A methionine, the second of an adjacent pair in a helix, lies at the centre of the surface that a nanobody covers on the target, a 2Fe-2S ferredoxin-type domain-containing protein from Pseudomonadota. Around it are acidic side chains and a cysteine-rich loop.

The target sequence is MPEVRVKGRDGTEQVLDAAEGTQLMETLRDSGLGVDGTCGGACSCGTCHVYVSAEWSARLPAKSEDEAMMLEALAEYVPLREGSRLSCQIRLEREVSGIVVEVAPAVE

The starting nanobody sequence is EVQLVESGGGLVQAGGSLRLFCAASGFTIDDSNMAWLRQAPGKRREWVALILSNGKPLYADSVKDRFTISRDNAKNTVSLQMNSLKPEDTAIYFCARFDDARIDLWGQGTQVTVSS

Predicted complex (target, then binder):
């Protein structure tokens, strides 16, 4: 089972076990660590934004144009960092077990 | 049949205004992030305005304070009010639906031409 190392918005740190092939957003939402799924669990309201550590960011597939566009739209409302990703776009396979992320501030 | 149909494009002088409409059918727009994008000749498609499912509007810097995105849930439409138009706003404007930070539905586009 892929493991996810996550720091929540409140500073809470956890190691989570995820089902292989699922979205990172689903694991974070179900953990109660500040990823709010109130818009149906999709990235539709920008609540799935995370900061991926530099080491792990380099190992992920490049952002799609759509993901990059959504992050650009959010940039005026929340801080972006080098490791900014939308967690719905990160599929948890064995290759990313041990991924390190921090939950970004919500867009409100 | 799930569709987006844009309308309201046309020719307008610089400094003028235009209102675009996007009619959705086959789904309810209040459950989705809806966006306007544009593509000028020889350029990449770029985002213009986004209205999140919770109603929050976001704008590209180039159109901020000139364009307003709105949603009418009763009519199942999204609109884009474009004020103080400039020649660089000339483009085909597309309405789009985002699902999980991916665009999964596009309209056919409506042409906006701003003459100097």
């Amino acid at each position: 089972m892929p493991e996810v190392r996550v720091k929540g918005r409140d500073g809470t740190e956890q190691v989570l076990d995820a089902a292989e092939g699922t979205q990172l957003m689903e694991t974070l939402r179900d953990s109660g660590l500040g990823v709010d799924g109130t818009c149906g669990g999709a990235c539709s309201c920008g609540t799935c934004h995370v900061y991926v550590s530099a080491e792990w960011s380099a190992r992920l597939p490049a952002k799609s144009e759509d993901e990059a566009m959504m992050l650009e739209a959010l940039a005026e409302y929340v801080p972006l960092r080098e490791g900014s990703r939308l967690s719905c776009q990160i599929r948890l396979e064995r290759e990313v077990s041990g991924i390190v992320v921090e939950v970004a501030p919500a867009v409100e | 049949e799930v569709q987006l149909v844009e309308s309201g494009g046309g020719l307008v002088q610089a400094g003028g205004s235009l209102r675009l409409f996007c009619a959705a059918s086959g789904f309810t727009i209040d459950d989705s992030n809806m966006a306007w994008l544009r593509q000028a000749p020889g350029k990449r498609r770029e985002w213009v305005a986004l209205i999140l499912s919770n109603g929050k509007p976001l704008y590209a810097d180039s159109v901020k304070d000139r364009f307003t995105i709105s949603r009418d849930n009763a009519k199942n439409t999204v609109s884009l009010q474009m004020n103080s138009l400039k020649p660089e706003d000339t483009a085909i404007y597309f309405c789009a639906r985002f699902d999980d930070a991916r665009i999964d539905l596009w309209g056919q586009g409506t042409q906006v031409t701003v003459s100097s």

Numbering runs sequentially along each chain, without an antibody scheme. All structures and rankings here come from computation, and none has been tested by experiment. Every mutation is made in the nanobody, and each mutant is compared with the template, the best design up to that point.

The first mutant is L52Y/F98D. Leu52 in CDR2 rests against the target's Cys45, while Phe98 in CDR3 covers the target's methionine pair, Met69 and Met70. The mutant ranks far lower, and no reliable binding mode is predicted. A carboxylate is probably ill suited to the methionines and their acidic neighbours, although the bulkier tyrosine could also be responsible.

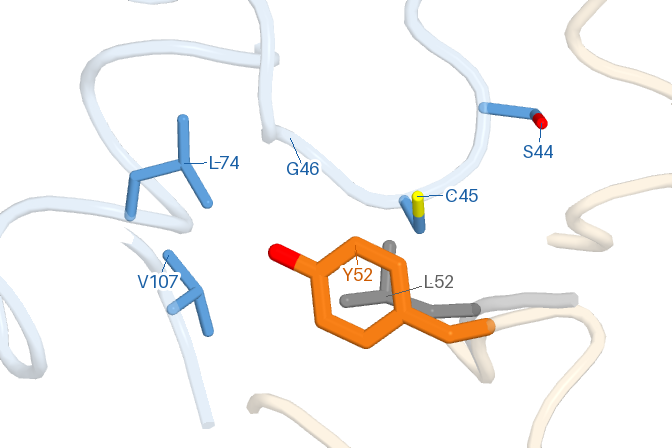
L52Y is laid onto the template's pose near target Cys45, Leu74 and Val107, with the old side chain gray, the new one orange and target residues blue. The close-ups each come from a single predicted structure, whose polar contacts are dashed; the description keeps to bonds found in a majority of the models.

S53G/A101P alters Ser53 in CDR2, which grazes the target's Cys39 and Ser44, and Ala101 in CDR3, which lies against its Gln89. This pair ranks lower, with an uncertain placement on the target. Glycine loosens a backbone and proline constrains it, so either might disturb its loop.

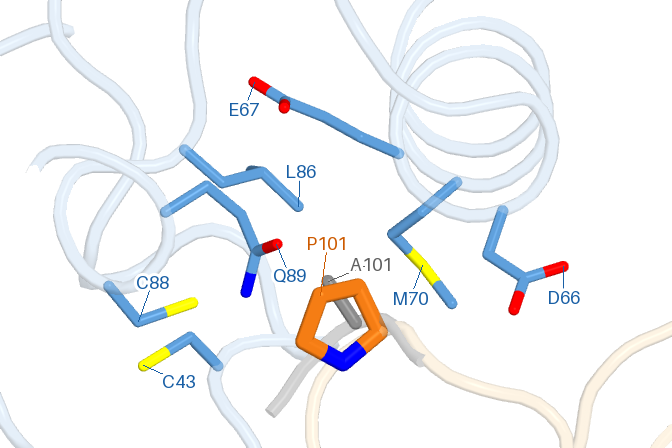
A101P is shown with target Leu86, Cys88 and Gln89.

I103K replaces a CDR3 isoleucine that leans on the target's Asp66 and hydrogen bonds to it through the backbone. The ranking falls, and the complex cannot be modelled with confidence. Lysine might seem a natural partner for aspartate, but the branched, nonpolar isoleucine may support this contact better than a flexible, charged chain.

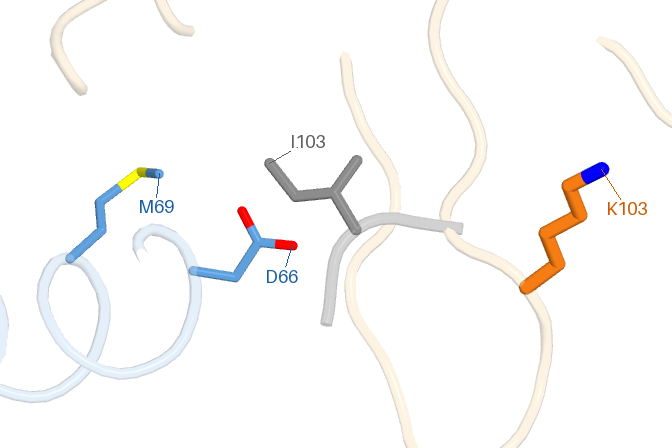
I103K is laid onto the template's pose beside target Asp66 and Met69.

S53D/F98Y changes the serine at the edge of the target's cysteine-rich loop and the phenylalanine over its methionines. It ranks higher and becomes the template. Asp53 now sits against target Ser44. Tyr98 keeps the contact with target Met70, reaches Asp66 and hydrogen bonds to its backbone, while the nanobody's Trp47 loses touch with Met69. Tyrosine plausibly adds a polar anchor without giving up the ring, but this comparison cannot divide the credit between the mutations.

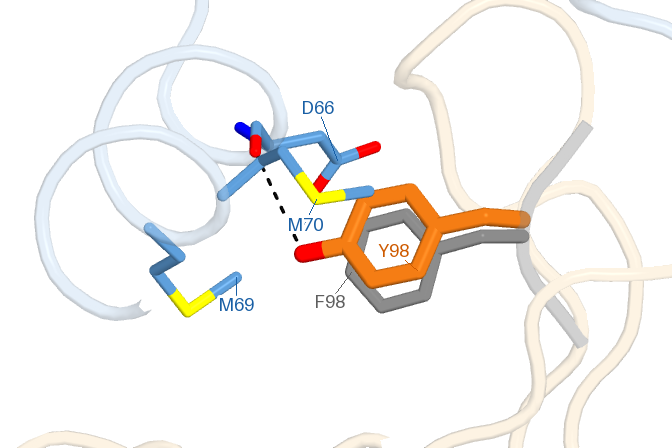
F98Y is shown with target Asp66, Met69 and Met70.

D53S/I103R removes the new aspartate from target Ser44 and substitutes the isoleucine at target Asp66. The result is a lower rank and no dependable pose. Losing the aspartate and placing a long cation at position 103 are both possible causes.

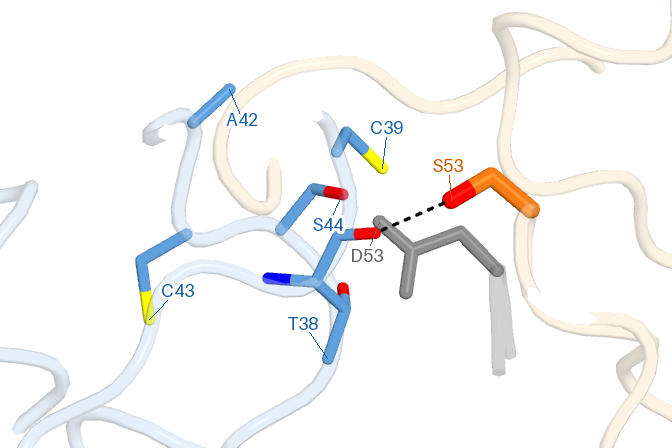
D53S is shown with target Cys39, Cys43 and Ser44.

L58A shortens a CDR2 leucine that contacts the target's Ala73 and Tyr77. This mutant ranks higher and is carried forward. Ala58 touches target Ala73 and Glu76, and the nanobody's framework makes new contacts: Arg45 forms a salt bridge with target Glu65, and Trp47 regains Met69 and hydrogen bonds to Glu72. The nanobody's Asp61 also no longer lies near the like charge of target Glu76. The smaller side chain seems to let the framework settle more comfortably against the helix.

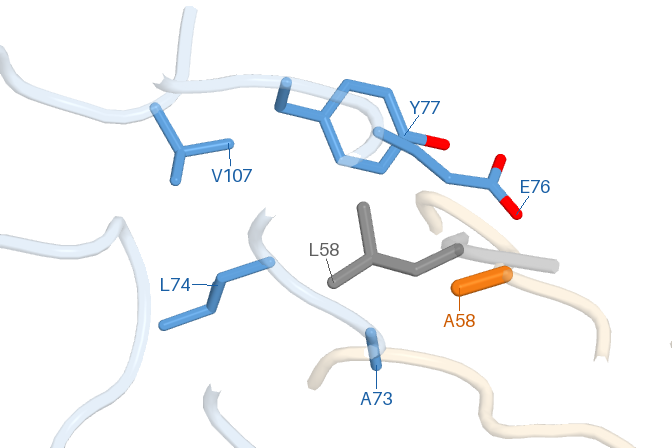
L58A is shown with target Ala73, Glu76 and Tyr77.

D53S/I103R is next made in the Ala58 template, where Asp53 and Ile103 still meet the target's Ser44 and Asp66. It ranks lower here too. Ser53 hydrogen bonds to target Ser44, and Arg103 forms a salt bridge with Asp66. However, the nanobody's Tyr98 trades its bond to the Asp66 backbone for another with the same residue, and its Arg102 loses a hydrogen bond to target Gln89. The salt bridge apparently fails to repay the CDR3 rearrangement, the loss of Asp53, or both.

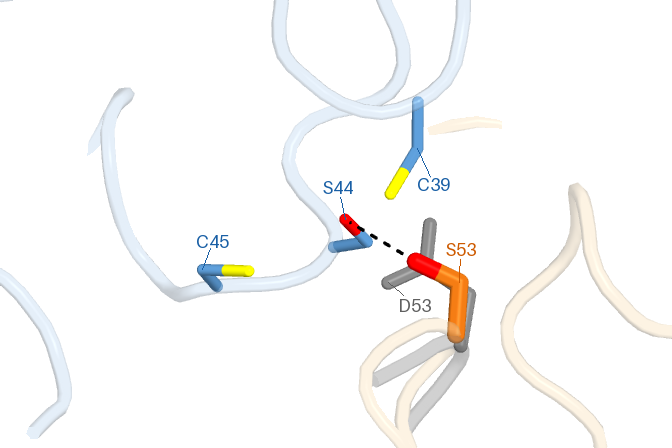
D53S is shown with target Cys39, Ser44 and Cys45.

L50P/Y59I modifies CDR2 at Leu50, which lies on the target's Met70 and Ala73, and at Tyr59, whose backbone hydrogen bonds to its Glu76. The mutant ranks far lower and has no well-defined position on the target. Proline could both distort the strand and remove nonpolar cover from the helix, though the effect of Ile59 is not separated from it.

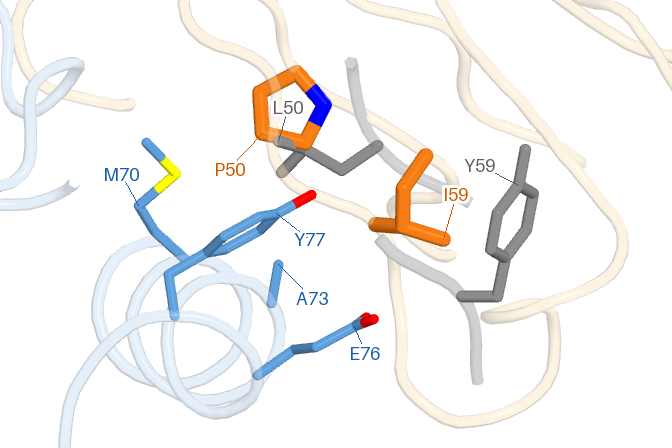
L50P/Y59I is shown with target Met70, Ala73, Glu76 and Tyr77.

Y98P exchanges the tyrosine that spans target Asp66 and Met70 for proline. It ranks lower. Pro98 only brushes Met70 and makes no hydrogen bond to Asp66. The nanobody also loses contacts from Asn33 to target Met70, from Leu52 to Leu74 and from Arg45 to Glu65, suggesting that the aromatic ring steadies the wider interface.

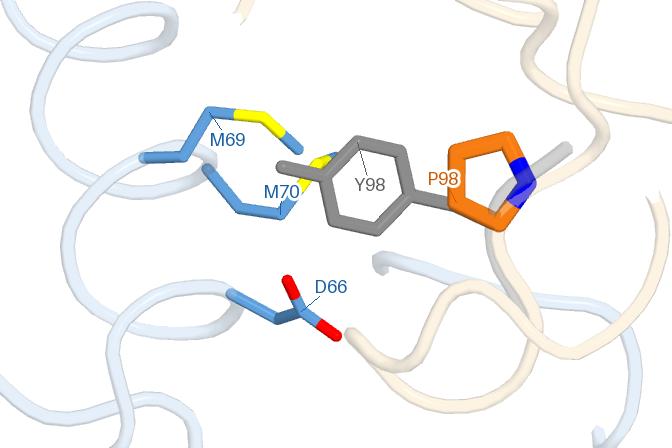
Y98P is shown with target Asp66, Met69 and Met70.

L50E puts glutamate in place of the leucine on target Met70 and Ala73. The rank drops steeply, and no convincing complex is predicted. This single mutation points to position 50 itself, where a charge would probably be buried against nonpolar side chains without a partner.

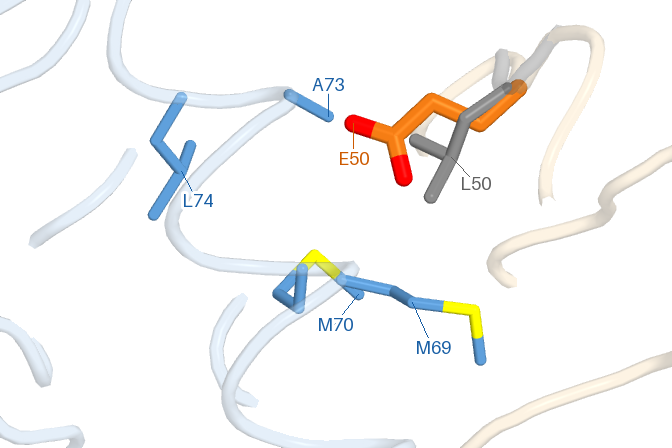
L50E is laid onto the template's pose near target Met70, Ala73 and Leu74.

N33I/N54R changes Asn33 in CDR1, now in contact with the target's Met70, and Asn54 in CDR2, which skims its Cys45 and Val107. The pair ranks higher and is adopted as the template. Ile33 touches both Cys45 and Met70, and Arg54 forms a salt bridge with target Asp36. The nanobody's Leu52 reaches target Val107 and its Asp100 bonds to the backbone of Cys43, although the Arg45 salt bridge and the contact of Ala58 with target Glu76 disappear. A nonpolar residue between sulfur-bearing side chains and a cation at the acidic rim both make chemical sense, and either may account for the gain.

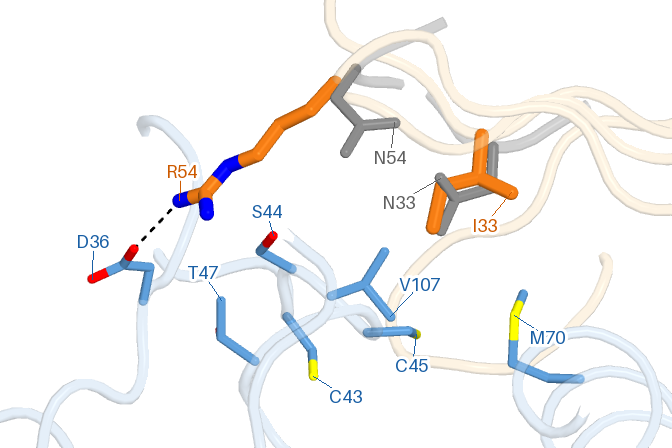
N33I/N54R is shown with target Asp36, Cys45, Met70 and Val107.

D53S alone reverts an aspartate that by now both touches and hydrogen bonds to target Ser44. The reversion ranks lower. Serine retains a hydrogen bond but loses the packing, and the recent contacts from the nanobody's Leu52 to target Val107 and from its Asp100 to Cys43 are lost. Aspartate therefore contributes in its own right, perhaps by holding CDR2 in register with the cysteine-rich loop.

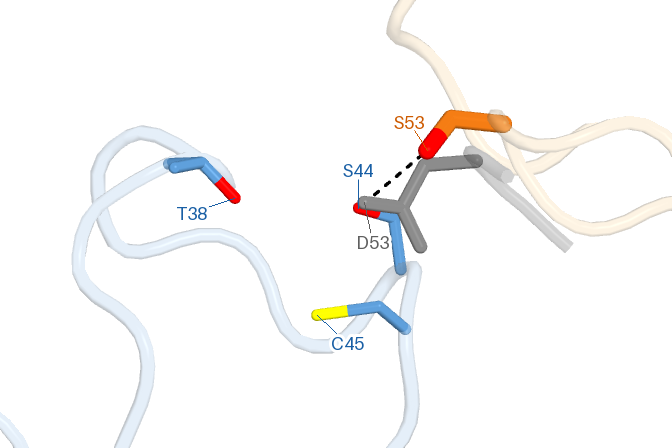
D53S is shown with target Thr38, Ser44 and Cys45.

D31Y enlarges a CDR1 residue that has only a faint contact with the target's Thr38. The ranking is essentially unchanged, and the template keeps Asp31. Tyr31 does lie against target Cys39, but this contact is probably too peripheral to matter.

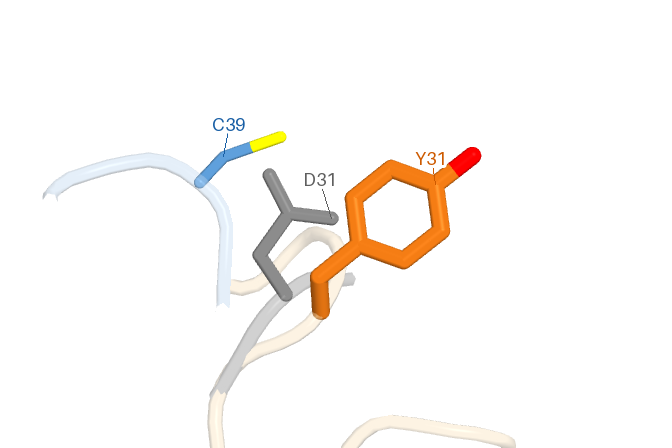
D31Y is shown with target Cys39.

S32R replaces the neighbouring serine, which has no persistent contact with the target. It ranks about level with the template and is not retained. Arg32 just reaches target Gly40 and Gly41, which offer it no opposite charge and little surface.

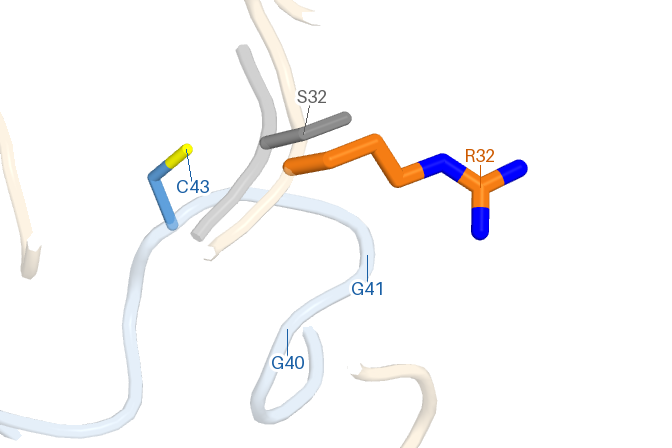
S32R is shown with target Gly40, Gly41 and Cys43.

Y98R substitutes arginine for the tyrosine on target Asp66 and Met70. The mutant ranks far lower. Arg98 preserves the hydrogen bond to the Asp66 backbone but lies against target Met69 instead of Met70. The nanobody's Leu37 loses Met69, its Leu52 loses Val107, and its Arg54 no longer pairs with Asp36. The hydrogen bond thus seems insufficient without an uncharged ring over Met70.

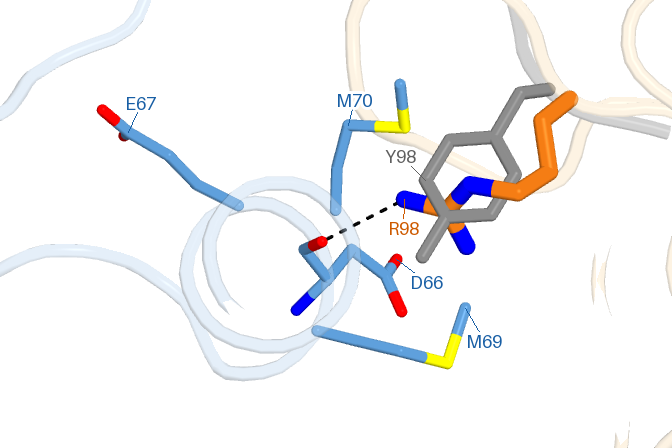
Y98R is shown with target Asp66, Glu67, Met69 and Met70.

Y98F/A101M removes the hydroxyl from that same tyrosine and lengthens Ala101, which sits against the target's Leu86 and Gln89. This combination ranks lower. Phe98 covers both target methionines but lacks the bond to Asp66, while Met101 extends to target Cys45, Met70, Leu86 and Cys88. The nanobody's Leu50 loses Met70, its Leu52 moves from Val107 to Tyr77, and its Asp100 releases Cys43. The missing hydroxyl or crowding by the new methionine could each explain the decline.

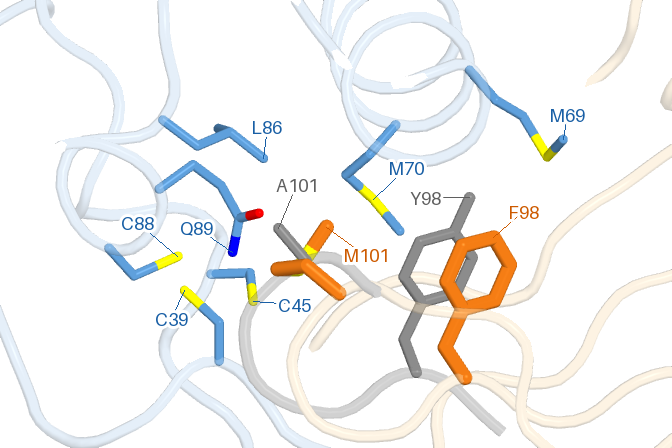
Y98F/A101M is shown with target Cys45, Met69, Met70, Leu86 and Cys88.

The best design overall carries N33I/S53D/N54R/L58A/F98Y. It ranks far higher than the starting nanobody, and its interface is predicted with confidence.

Its sequence is EVQLVESGGGLVQAGGSLRLFCAASGFTIDDSIMAWLRQAPGKRREWVALILDRGKPAYADSVKDRFTISRDNAKNTVSLQMNSLKPEDTAIYFCARYDDARIDLWGQGTQVTVSS

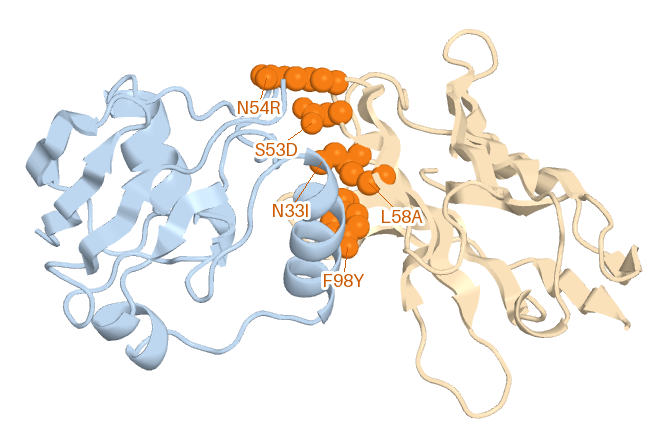
The whole final complex has the target in pale blue and the nanobody in pale orange, with side chains that differ from the start as orange spheres.

The predictions favor a binder that surrounds the target's Met70 with uncharged, largely nonpolar side chains: leucine at position 50, isoleucine at 33 and an aromatic ring at 98, where tyrosine also bonds to the backbone of target Asp66. Along the same helix, the binder's Leu37 and Trp47 cover Met69, and a small residue at 58 suits the surface by Ala73. Around this core, the preferred design sets Asp53 against target Ser44 and Arg54 against target Asp36, although Arg54 and Ile33 are only assessed together. In CDR3 it keeps Asp100, Ala101 and Arg102 near the target's Cys88 and Gln89, and Ile103 on its Asp66.

The predictions disfavor charge or proline at binder positions 50 and 98, and lysine or arginine at 103 brings no benefit despite the nearby aspartate. Proline and methionine at 101 appear only in lower-ranking double mutants and warrant caution, while the larger residues tried at 31 and 32 make little difference. On this acidic target, added positive charge appears best kept to the rim, leaving the methionines under nonpolar cover.